Scientist: The target is GrpE from the Parcubacteria group, a nucleotide exchange factor, and the binder is a nanobody.

Target sequence: MSEQFKGEKGPASENLEDQKHRELQEAMDEEDRIMREIDNVLASTQDKAEAEKIVLEKLAPLMDEAMKKSSEALRVWLDTMREASERERKELNDMEKDLGKE

Starting nanobody: QVQLQESGGGLVQAGGSLRLSCAASGRTSILKNMGWFRQAPGKEREFVATVRLSDGSTVYADFVKGRFTLSRDNAKNMVYLQMNSLKPEDTAVYYCGASRLQSLTTLDRLYYGWGQGTQVTVSS

The predicted pose of the binder on its target:
């Protein structure tokens, strides 16, 4: 990523919208990592029944948790963006009122 | 999020044919496989067929025995299950599921986005 790589802005200066977007991306990356691990087990294990047992007992619960976390992170990020949009709209309305006071 | 919607079910006599459709919408770019499962009353959901969207590779359950053909139309985000030579044993609700796994797995636990299902009823 990252940007990280590259902006002058560090985490301490990050606004809430960017923080929640980064948290969403991290949750999605973890979800993808678990999906790749499941694919690796299913592809690399000659004993199909053993591979499926490993996936169902170990990896599928981790996948459930990761999908739940990414869904929550998405909801939080969307709420944050909606709140920021509402704040911006209010600020623009206030500026219009100030222009009309003359 | 991915939304799947099944259609094409109905009542048909034994020996007849039906074509089921599954439409995918939402974040479809991350999907790698789409598959069909079915559930008869009082039974567990069982695998029918799945297809890898990238190359069209398919896996079918043994009971299919060449009677069903699964195909895809990536431009429309659709898969189709052509069911021929239908038997009363094929009576079930048919569900479409999606997977982000590269593997053509038969485990319903690894599919998501399930639609409401479409009823197939085969009369003798």
């Amino acid at each position: 990523m990252s940007e990280q790589f590259k902006g002058e802005k560090g985490p301490a200066s990050e606004n809430l919208e960017d923080q929640k977007h980064r948290e969403l991306q991290e949750a999605m990356d973890e979800e993808d990592r678990i999906m790749r691990e499941i694919d690796n087990v299913l592809a690399s294990t000659q004993d199909k029944a053993e591979a499926e047992k490993i996936v169902l007992e170990k990896l599928a619960p981790l996948m459930d948790e990761a999908m739940k976390k990414s869904s929550e992170a998405l909801r939080v990020w969307l709420d944050t963006m909606r709140e920021a949009s509402e704040r911006e709209r209010k600020e623009l309305n206030d500026m219009e009122k100030d222009l009309g006071k003359e | 999020q991915v939304q799947l919607q099944e259609s094409g079910g109905g009542l048909v006599q034994a020996g007849g044919s039906l074509r089921l459709s599954c439409a995918a919408s939402g974040r479809t770019s991350i999907l790698k496989n789409m598959g069909w499962f079915r559930q008869a009353p009082g039974k567990e959901r069982e695998f029918v067929a799945t297809v890898r969207l990238s190359d069209g590779s398919t896996v079918y359950a043994d009971f299919v025995k060449g009677r069903f053909t699964l195909s895809r139309d990536n431009a429309k985000n659709m898969v189709y299950l052509q069911m021929n030579s239908l038997k009363p044993e094929d009576t079930a609700v048919y569900y479409c599921g999606a997977s982000r796994l590269q593997s053509l797995t038969t485990l319903d636990r690894l599919y998501y986005g399930w639609g409401q299902g479409t009823q197939v009823t085969v009369s003798s």

Where does it sit?

Colleague: On a helical surface where hydrophobic target residues such as M35, L42, V55 and M67 lie among the acidic E31, D39, E52 and D64. The nanobody meets it with CDR3. Numbering is sequential along each chain, not an antibody scheme. All structures and binding effects here are computed rather than measured.

Scientist: The starting nanobody is our parent sequence. Gain, loss or no change from L101M/T105M in CDR3?

Colleague: A large predicted loss. The binder's L101 packs against target M35, I38 and D39, while T105 only grazes L42. The mutant has no reliable modelled placement. Flexible methionine may fill leucine's space poorly, but either mutation could be responsible.

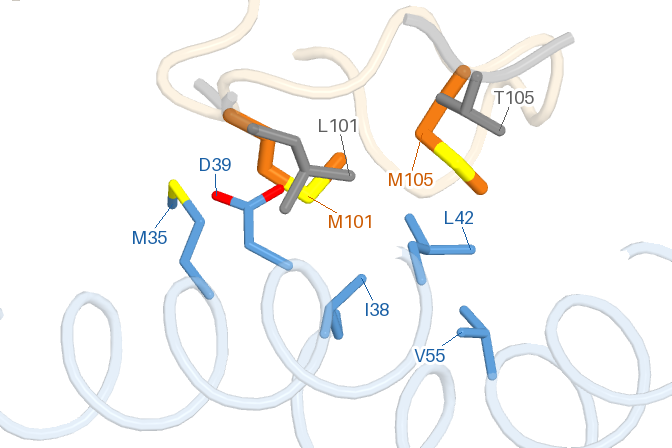
L101M/T105M near target M35, I38, D39 and L42, with old side chains gray, new ones orange and target residues blue. Only one of the repeated predictions is pictured each time, with dashes for its possible hydrogen bonds; the description keeps to bonds found in a majority of the models.

Scientist: Does T106R/L107I, also in CDR3, make the association less stable?

Colleague: Yes, it is predicted to be less stable. Arginine at 106 only brushes target E52, as threonine does, and I107 keeps leucine's contacts with E52 and L56. The contacts don't explain the decline.

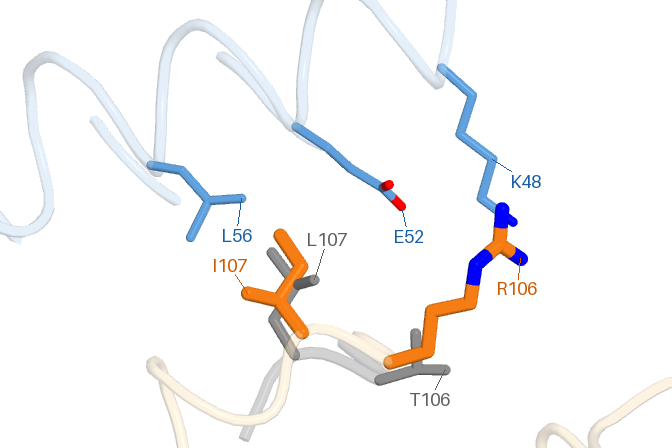
T106R/L107I near target K48, E52 and L56.

Scientist: Would L110K/Y112L be worth keeping?

Colleague: No, predicted binding declines sharply. Further along CDR3, L110 rests on target V55 and Y112 on M67. The mutant has no convincing binding position, perhaps because it puts a charge against a hydrophobic patch and removes an aromatic ring.

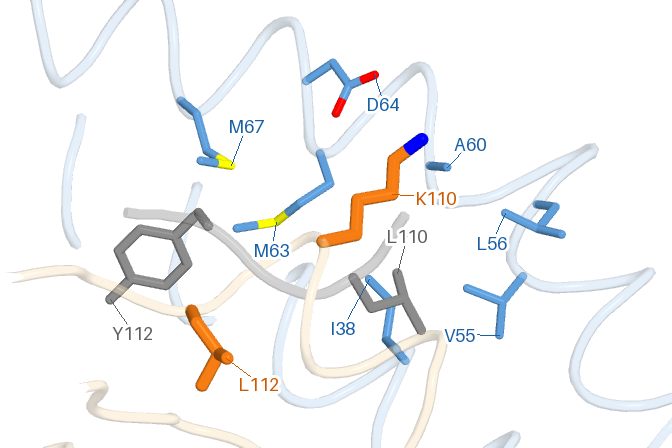
L110K/Y112L near target V55, M63, D64 and M67.

Scientist: Gain, loss or no change from L101F/S103A?

Colleague: A predicted loss. F101 keeps leucine's contacts and also reaches target M63. A103 still touches L42 and makes the backbone hydrogen bond to D39, but lacks serine's side-chain bond to it. The binder's R109 also leaves A60. The extra packing apparently doesn't compensate.

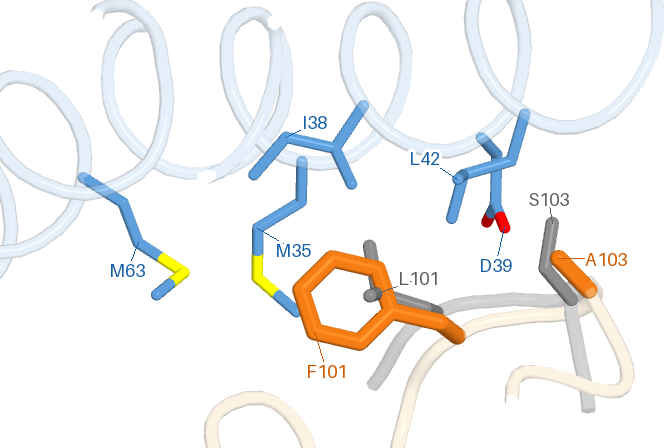
L101F/S103A near target M35, D39, L42 and M63.

Scientist: Does L107P/Y112F destabilize the complex?

Colleague: Yes, severely in the prediction, with no dependable placement left. Proline may distort the loop where L107 meets target E52 and L56. Phenylalanine keeps the ring that lies on M67, so it seems the milder change.

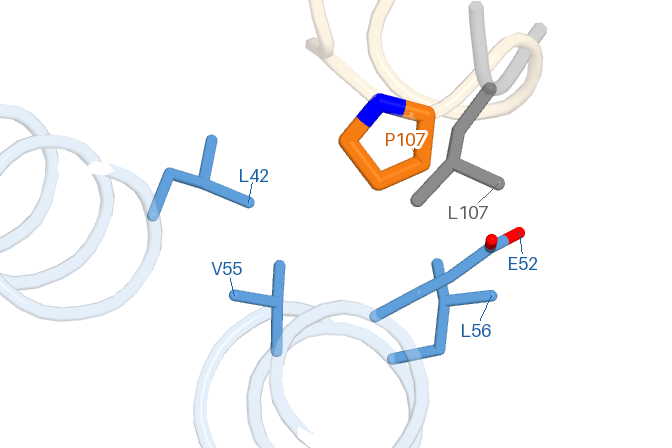
L107P near target L42, E52, V55 and L56.

Scientist: Would R100M/L101D be worth adopting?

Colleague: No, predicted binding falls steeply, and the mutant's position is uncertain. In the parent sequence, CDR3's R100 forms a salt bridge with target E31 and packs on M35. Methionine can't form that bridge, and aspartate at 101 would bring negative charge beside D39.

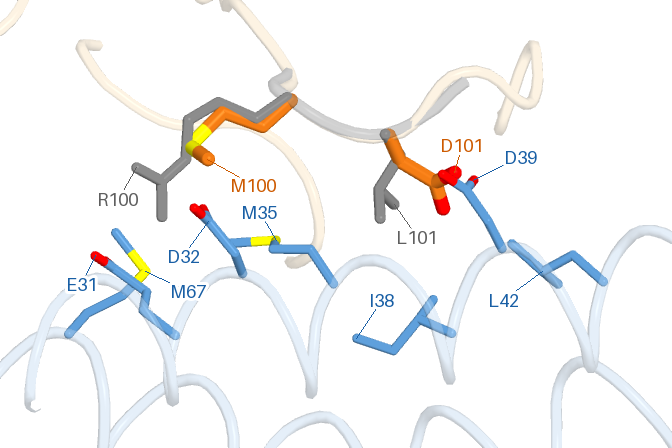
R100M/L101D laid onto the earlier design's pose, near target E31, M35, I38 and D39.

Scientist: Gain, loss or no change from Q102R/L107N?

Colleague: A large predicted loss, without a trustworthy modelled complex. Q102, in CDR3, bonds to target D39 through its backbone, which arginine could also do. Polar asparagine seems the likelier problem, since it replaces a leucine lying against L56.

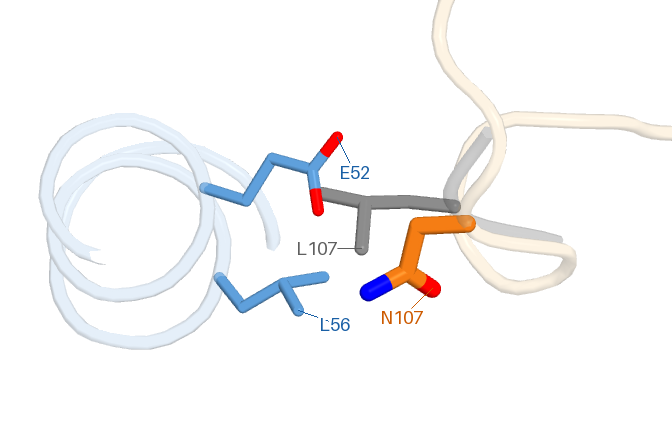
L107N near target E52 and L56.

Scientist: Does R100Y/S103Y make the association less stable?

Colleague: No, it is predicted to become more stable. Y100 gives up the salt bridge to target E31 but packs on M67 as well as M35. Y103 loses serine's side-chain bond, keeps the backbone bond to D39, and covers A43 along with L42. Elsewhere, the binder's R27 in CDR1 pairs with E31, while its Q1 and Y112 hydrogen-bond to S70 and D64. Broader packing may help, though neither tyrosine can take sole credit. This mutant becomes the parent sequence.

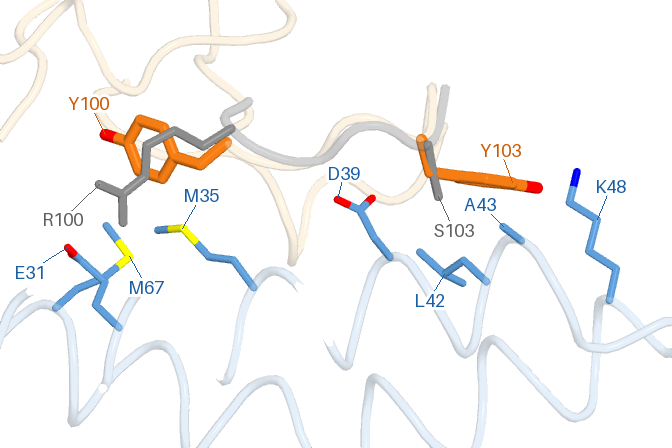
R100Y/S103Y near target E31, M35, D39, L42, A43 and M67.

Scientist: Would Q102R/Y112K be worth keeping?

Colleague: Not especially; predicted binding barely changes. R102 preserves the backbone bond to target D39. K112 still lies against M67 and replaces tyrosine's hydrogen bond to D64 with a salt bridge, possibly an even trade. The parent sequence stays.

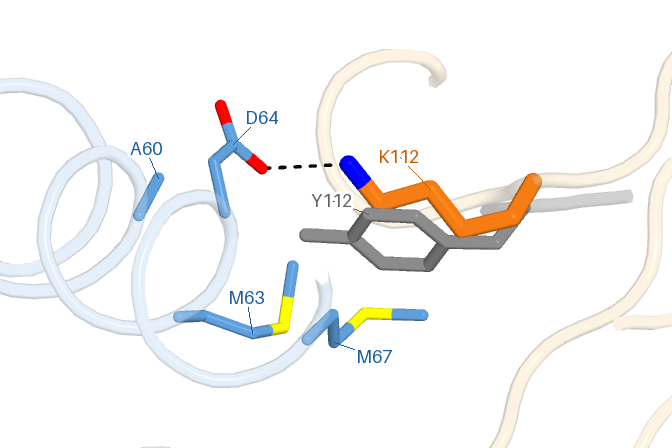
Y112K near target A60, M63, D64 and M67.

Scientist: Gain, loss or no change from L107I/L110I?

Colleague: A large predicted loss, with no reliable placement. The leucines contact target E52, L56 and V55. Isoleucine is similarly hydrophobic but branches nearer the backbone, so shape may matter here.

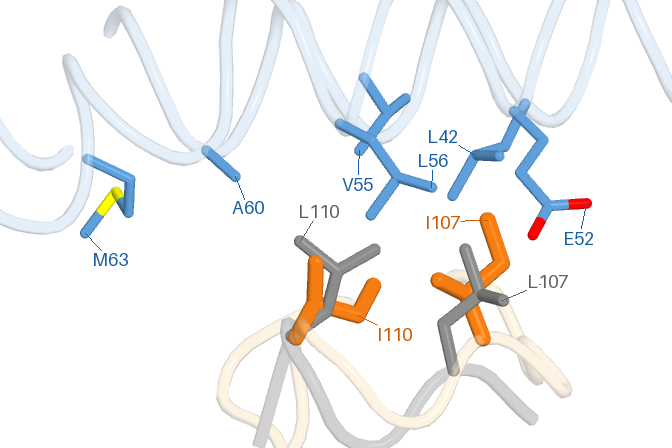
L107I/L110I near target E52, V55, L56 and M63.

Scientist: Does L101F/Y112F weaken the association?

Colleague: Yes, greatly in the prediction, and the binding position becomes uncertain. F112 cannot make tyrosine's hydrogen bond to target D64, and F101 may be too bulky beside M35 and I38. Both mutants carrying L101F fare worse, though neither isolates it.

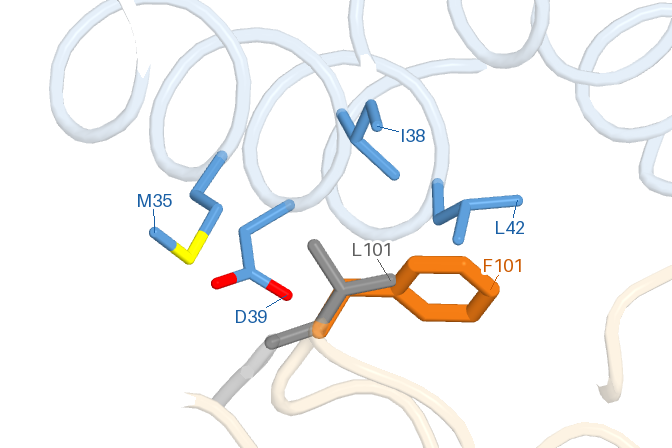
L101F near target M35, I38, D39 and L42.

Scientist: Would R27T/Y103I be worth adopting?

Colleague: No, predicted binding drops sharply, leaving no convincing complex. Threonine can't reproduce R27's salt bridge to target E31, and isoleucine lacks the flat ring that covers L42 and A43. Either could matter.

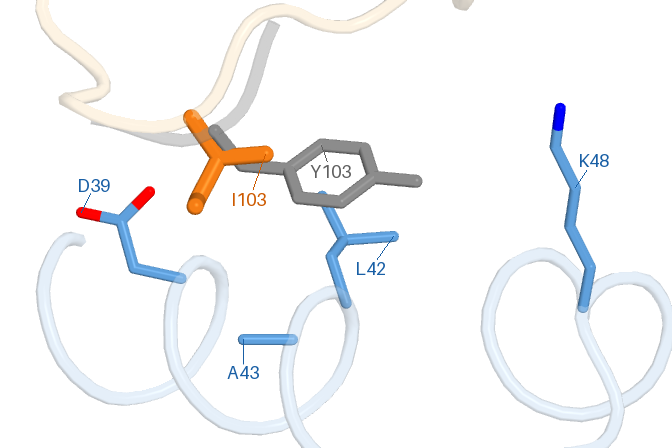
Y103I near target D39, L42, A43 and K48.

Scientist: Gain, loss or no change from Y100K/Y112F?

Colleague: A predicted gain. K100 leaves target M67 but packs along M35 and E31, forming a salt bridge with E31. Lysine suits that spot, with a hydrocarbon stem and a charged tip. F112 stays on M67 without the bond to D64. The binder's R27 shifts from E31 to L74, Y103 adds packing on D39, L110 reaches M63, and Q1 releases S70. The benefit belongs to the pair, and this mutant is now the parent sequence.

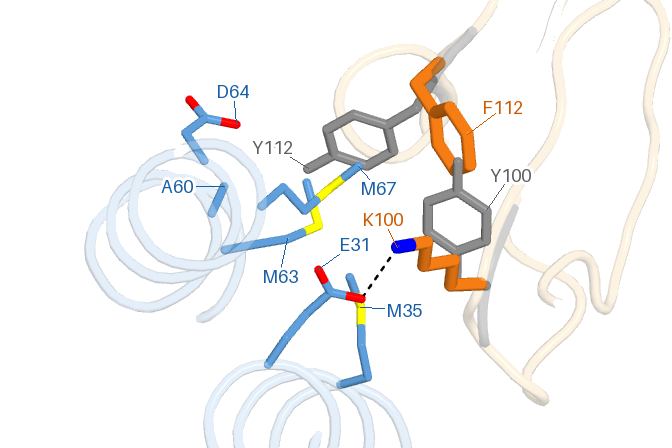
Y100K/Y112F near target E31, M35, D64 and M67.

Scientist: Does L101D/Y103F make the complex less stable?

Colleague: Yes, it is predicted to be far less stable, with no dependable placement. F103 retains a ring for target L42 and A43, so suspicion falls on D101, again a negative charge facing M35, I38 and acidic D39.

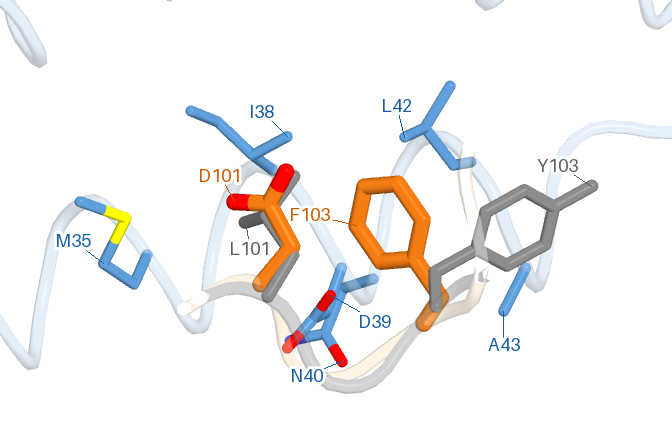
L101D/Y103F laid onto the earlier design's pose, near target M35, I38, D39, L42 and A43.

Scientist: Would L107W/L110I be worth keeping?

Colleague: No, predicted binding declines steeply, and the mutant's position is unresolved. Tryptophan may crowd target E52 and L56, while isoleucine may fit V55 and M63 less well than leucine.

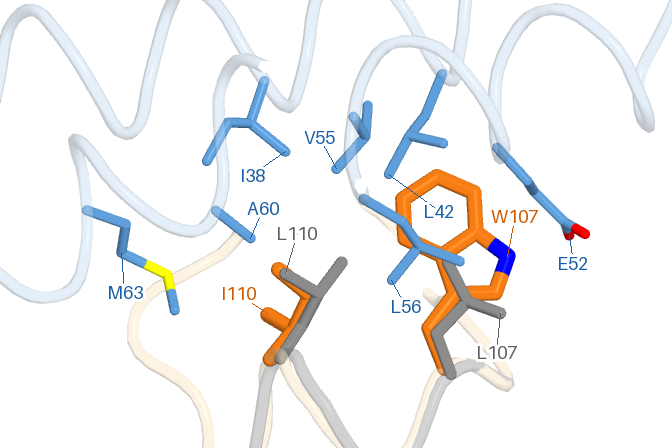
L107W/L110I laid onto the earlier design's pose, near target E52, V55, L56 and M63.

Scientist: Gain, loss or no change from L101V/L110V?

Colleague: A predicted loss. V101 keeps target I38 and D39 but loses M35; V110 keeps M63 but loses V55. The binder's T105 and L107 gain packing on L42 and V55, while Y103 loses its packing on D39. Valine seems too short to span what leucine does.

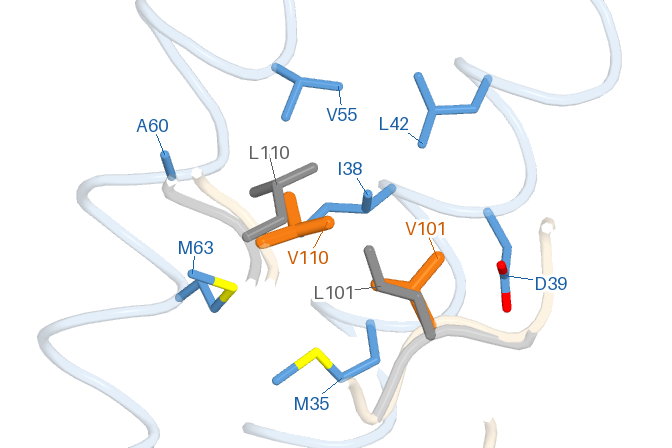
L101V/L110V near target M35, I38, V55 and M63.

Scientist: Does R27K/L110I destabilize the association?

Colleague: Yes, by a large predicted margin. Yet K27 still touches target L74, and I110 still meets V55 and M63. L107 gains V55, and Y103 stops packing on D39. These small shifts don't explain the drop, although every mutant carrying L110I fares badly.

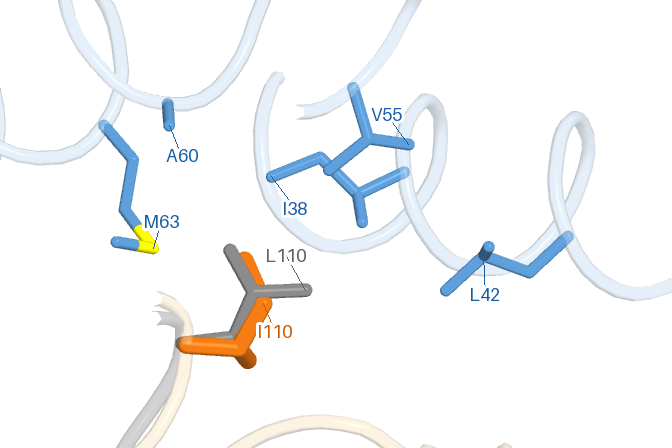
L110I near target I38, L42, V55, A60 and M63.

Scientist: Would K100R/T105S be worth adopting?

Colleague: No, predicted binding declines. R100 keeps lysine's contacts and adds a salt bridge to target D32, while S105 loses threonine's faint touch on L42. Packing also disappears between the binder's R27 and L74, Y103 and D39, and R109 and A60, which may outweigh the extra bridge.

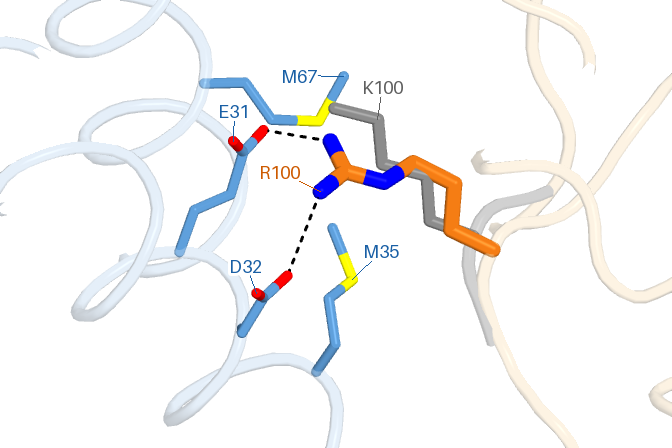
K100R near target E31, D32, M35 and M67.

Scientist: Which design comes out best overall?

Colleague: The one carrying R100K/S103Y/Y112F relative to the start. It is predicted to bind far better, with a confidently modelled interface.

Final nanobody: QVQLQESGGGLVQAGGSLRLSCAASGRTSILKNMGWFRQAPGKEREFVATVRLSDGSTVYADFVKGRFTLSRDNAKNMVYLQMNSLKPEDTAVYYCGASKLQYLTTLDRLYFGWGQGTQVTVSS

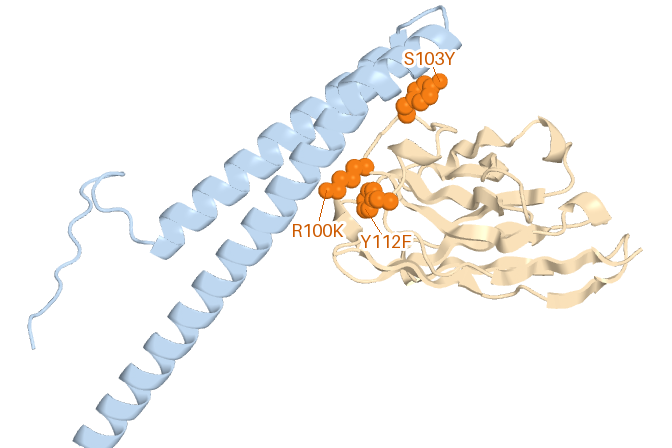
The final complex, with the target pale blue, the binder pale orange and side chains differing from the start as orange spheres.

Scientist: So what does this target want from a binder?

Colleague: The predictions favor a CDR3 with closely fitted hydrophobic side chains and positive charges beside the target's acids. Keep leucine at binder 101 for M35, I38 and D39, at 107 for E52 and L56, and at 110 for V55 and M63. Every mutant replacing one of them fares worse, though always with a second mutation present.

They also favor lysine at 100 for E31 and M35, tyrosine at 103 over L42 and A43, and phenylalanine at 112 on M67, where tyrosine and lysine are accommodated too. Preserve the backbone bonds from 102 and 103 to D39, R109's salt bridge to D64, and CDR1's R27 against L74. Avoid negative charge at 101, polar or charged replacements for the leucines, and even seemingly conservative swaps to isoleucine or valine. An added salt bridge alone is no assurance of better predicted binding.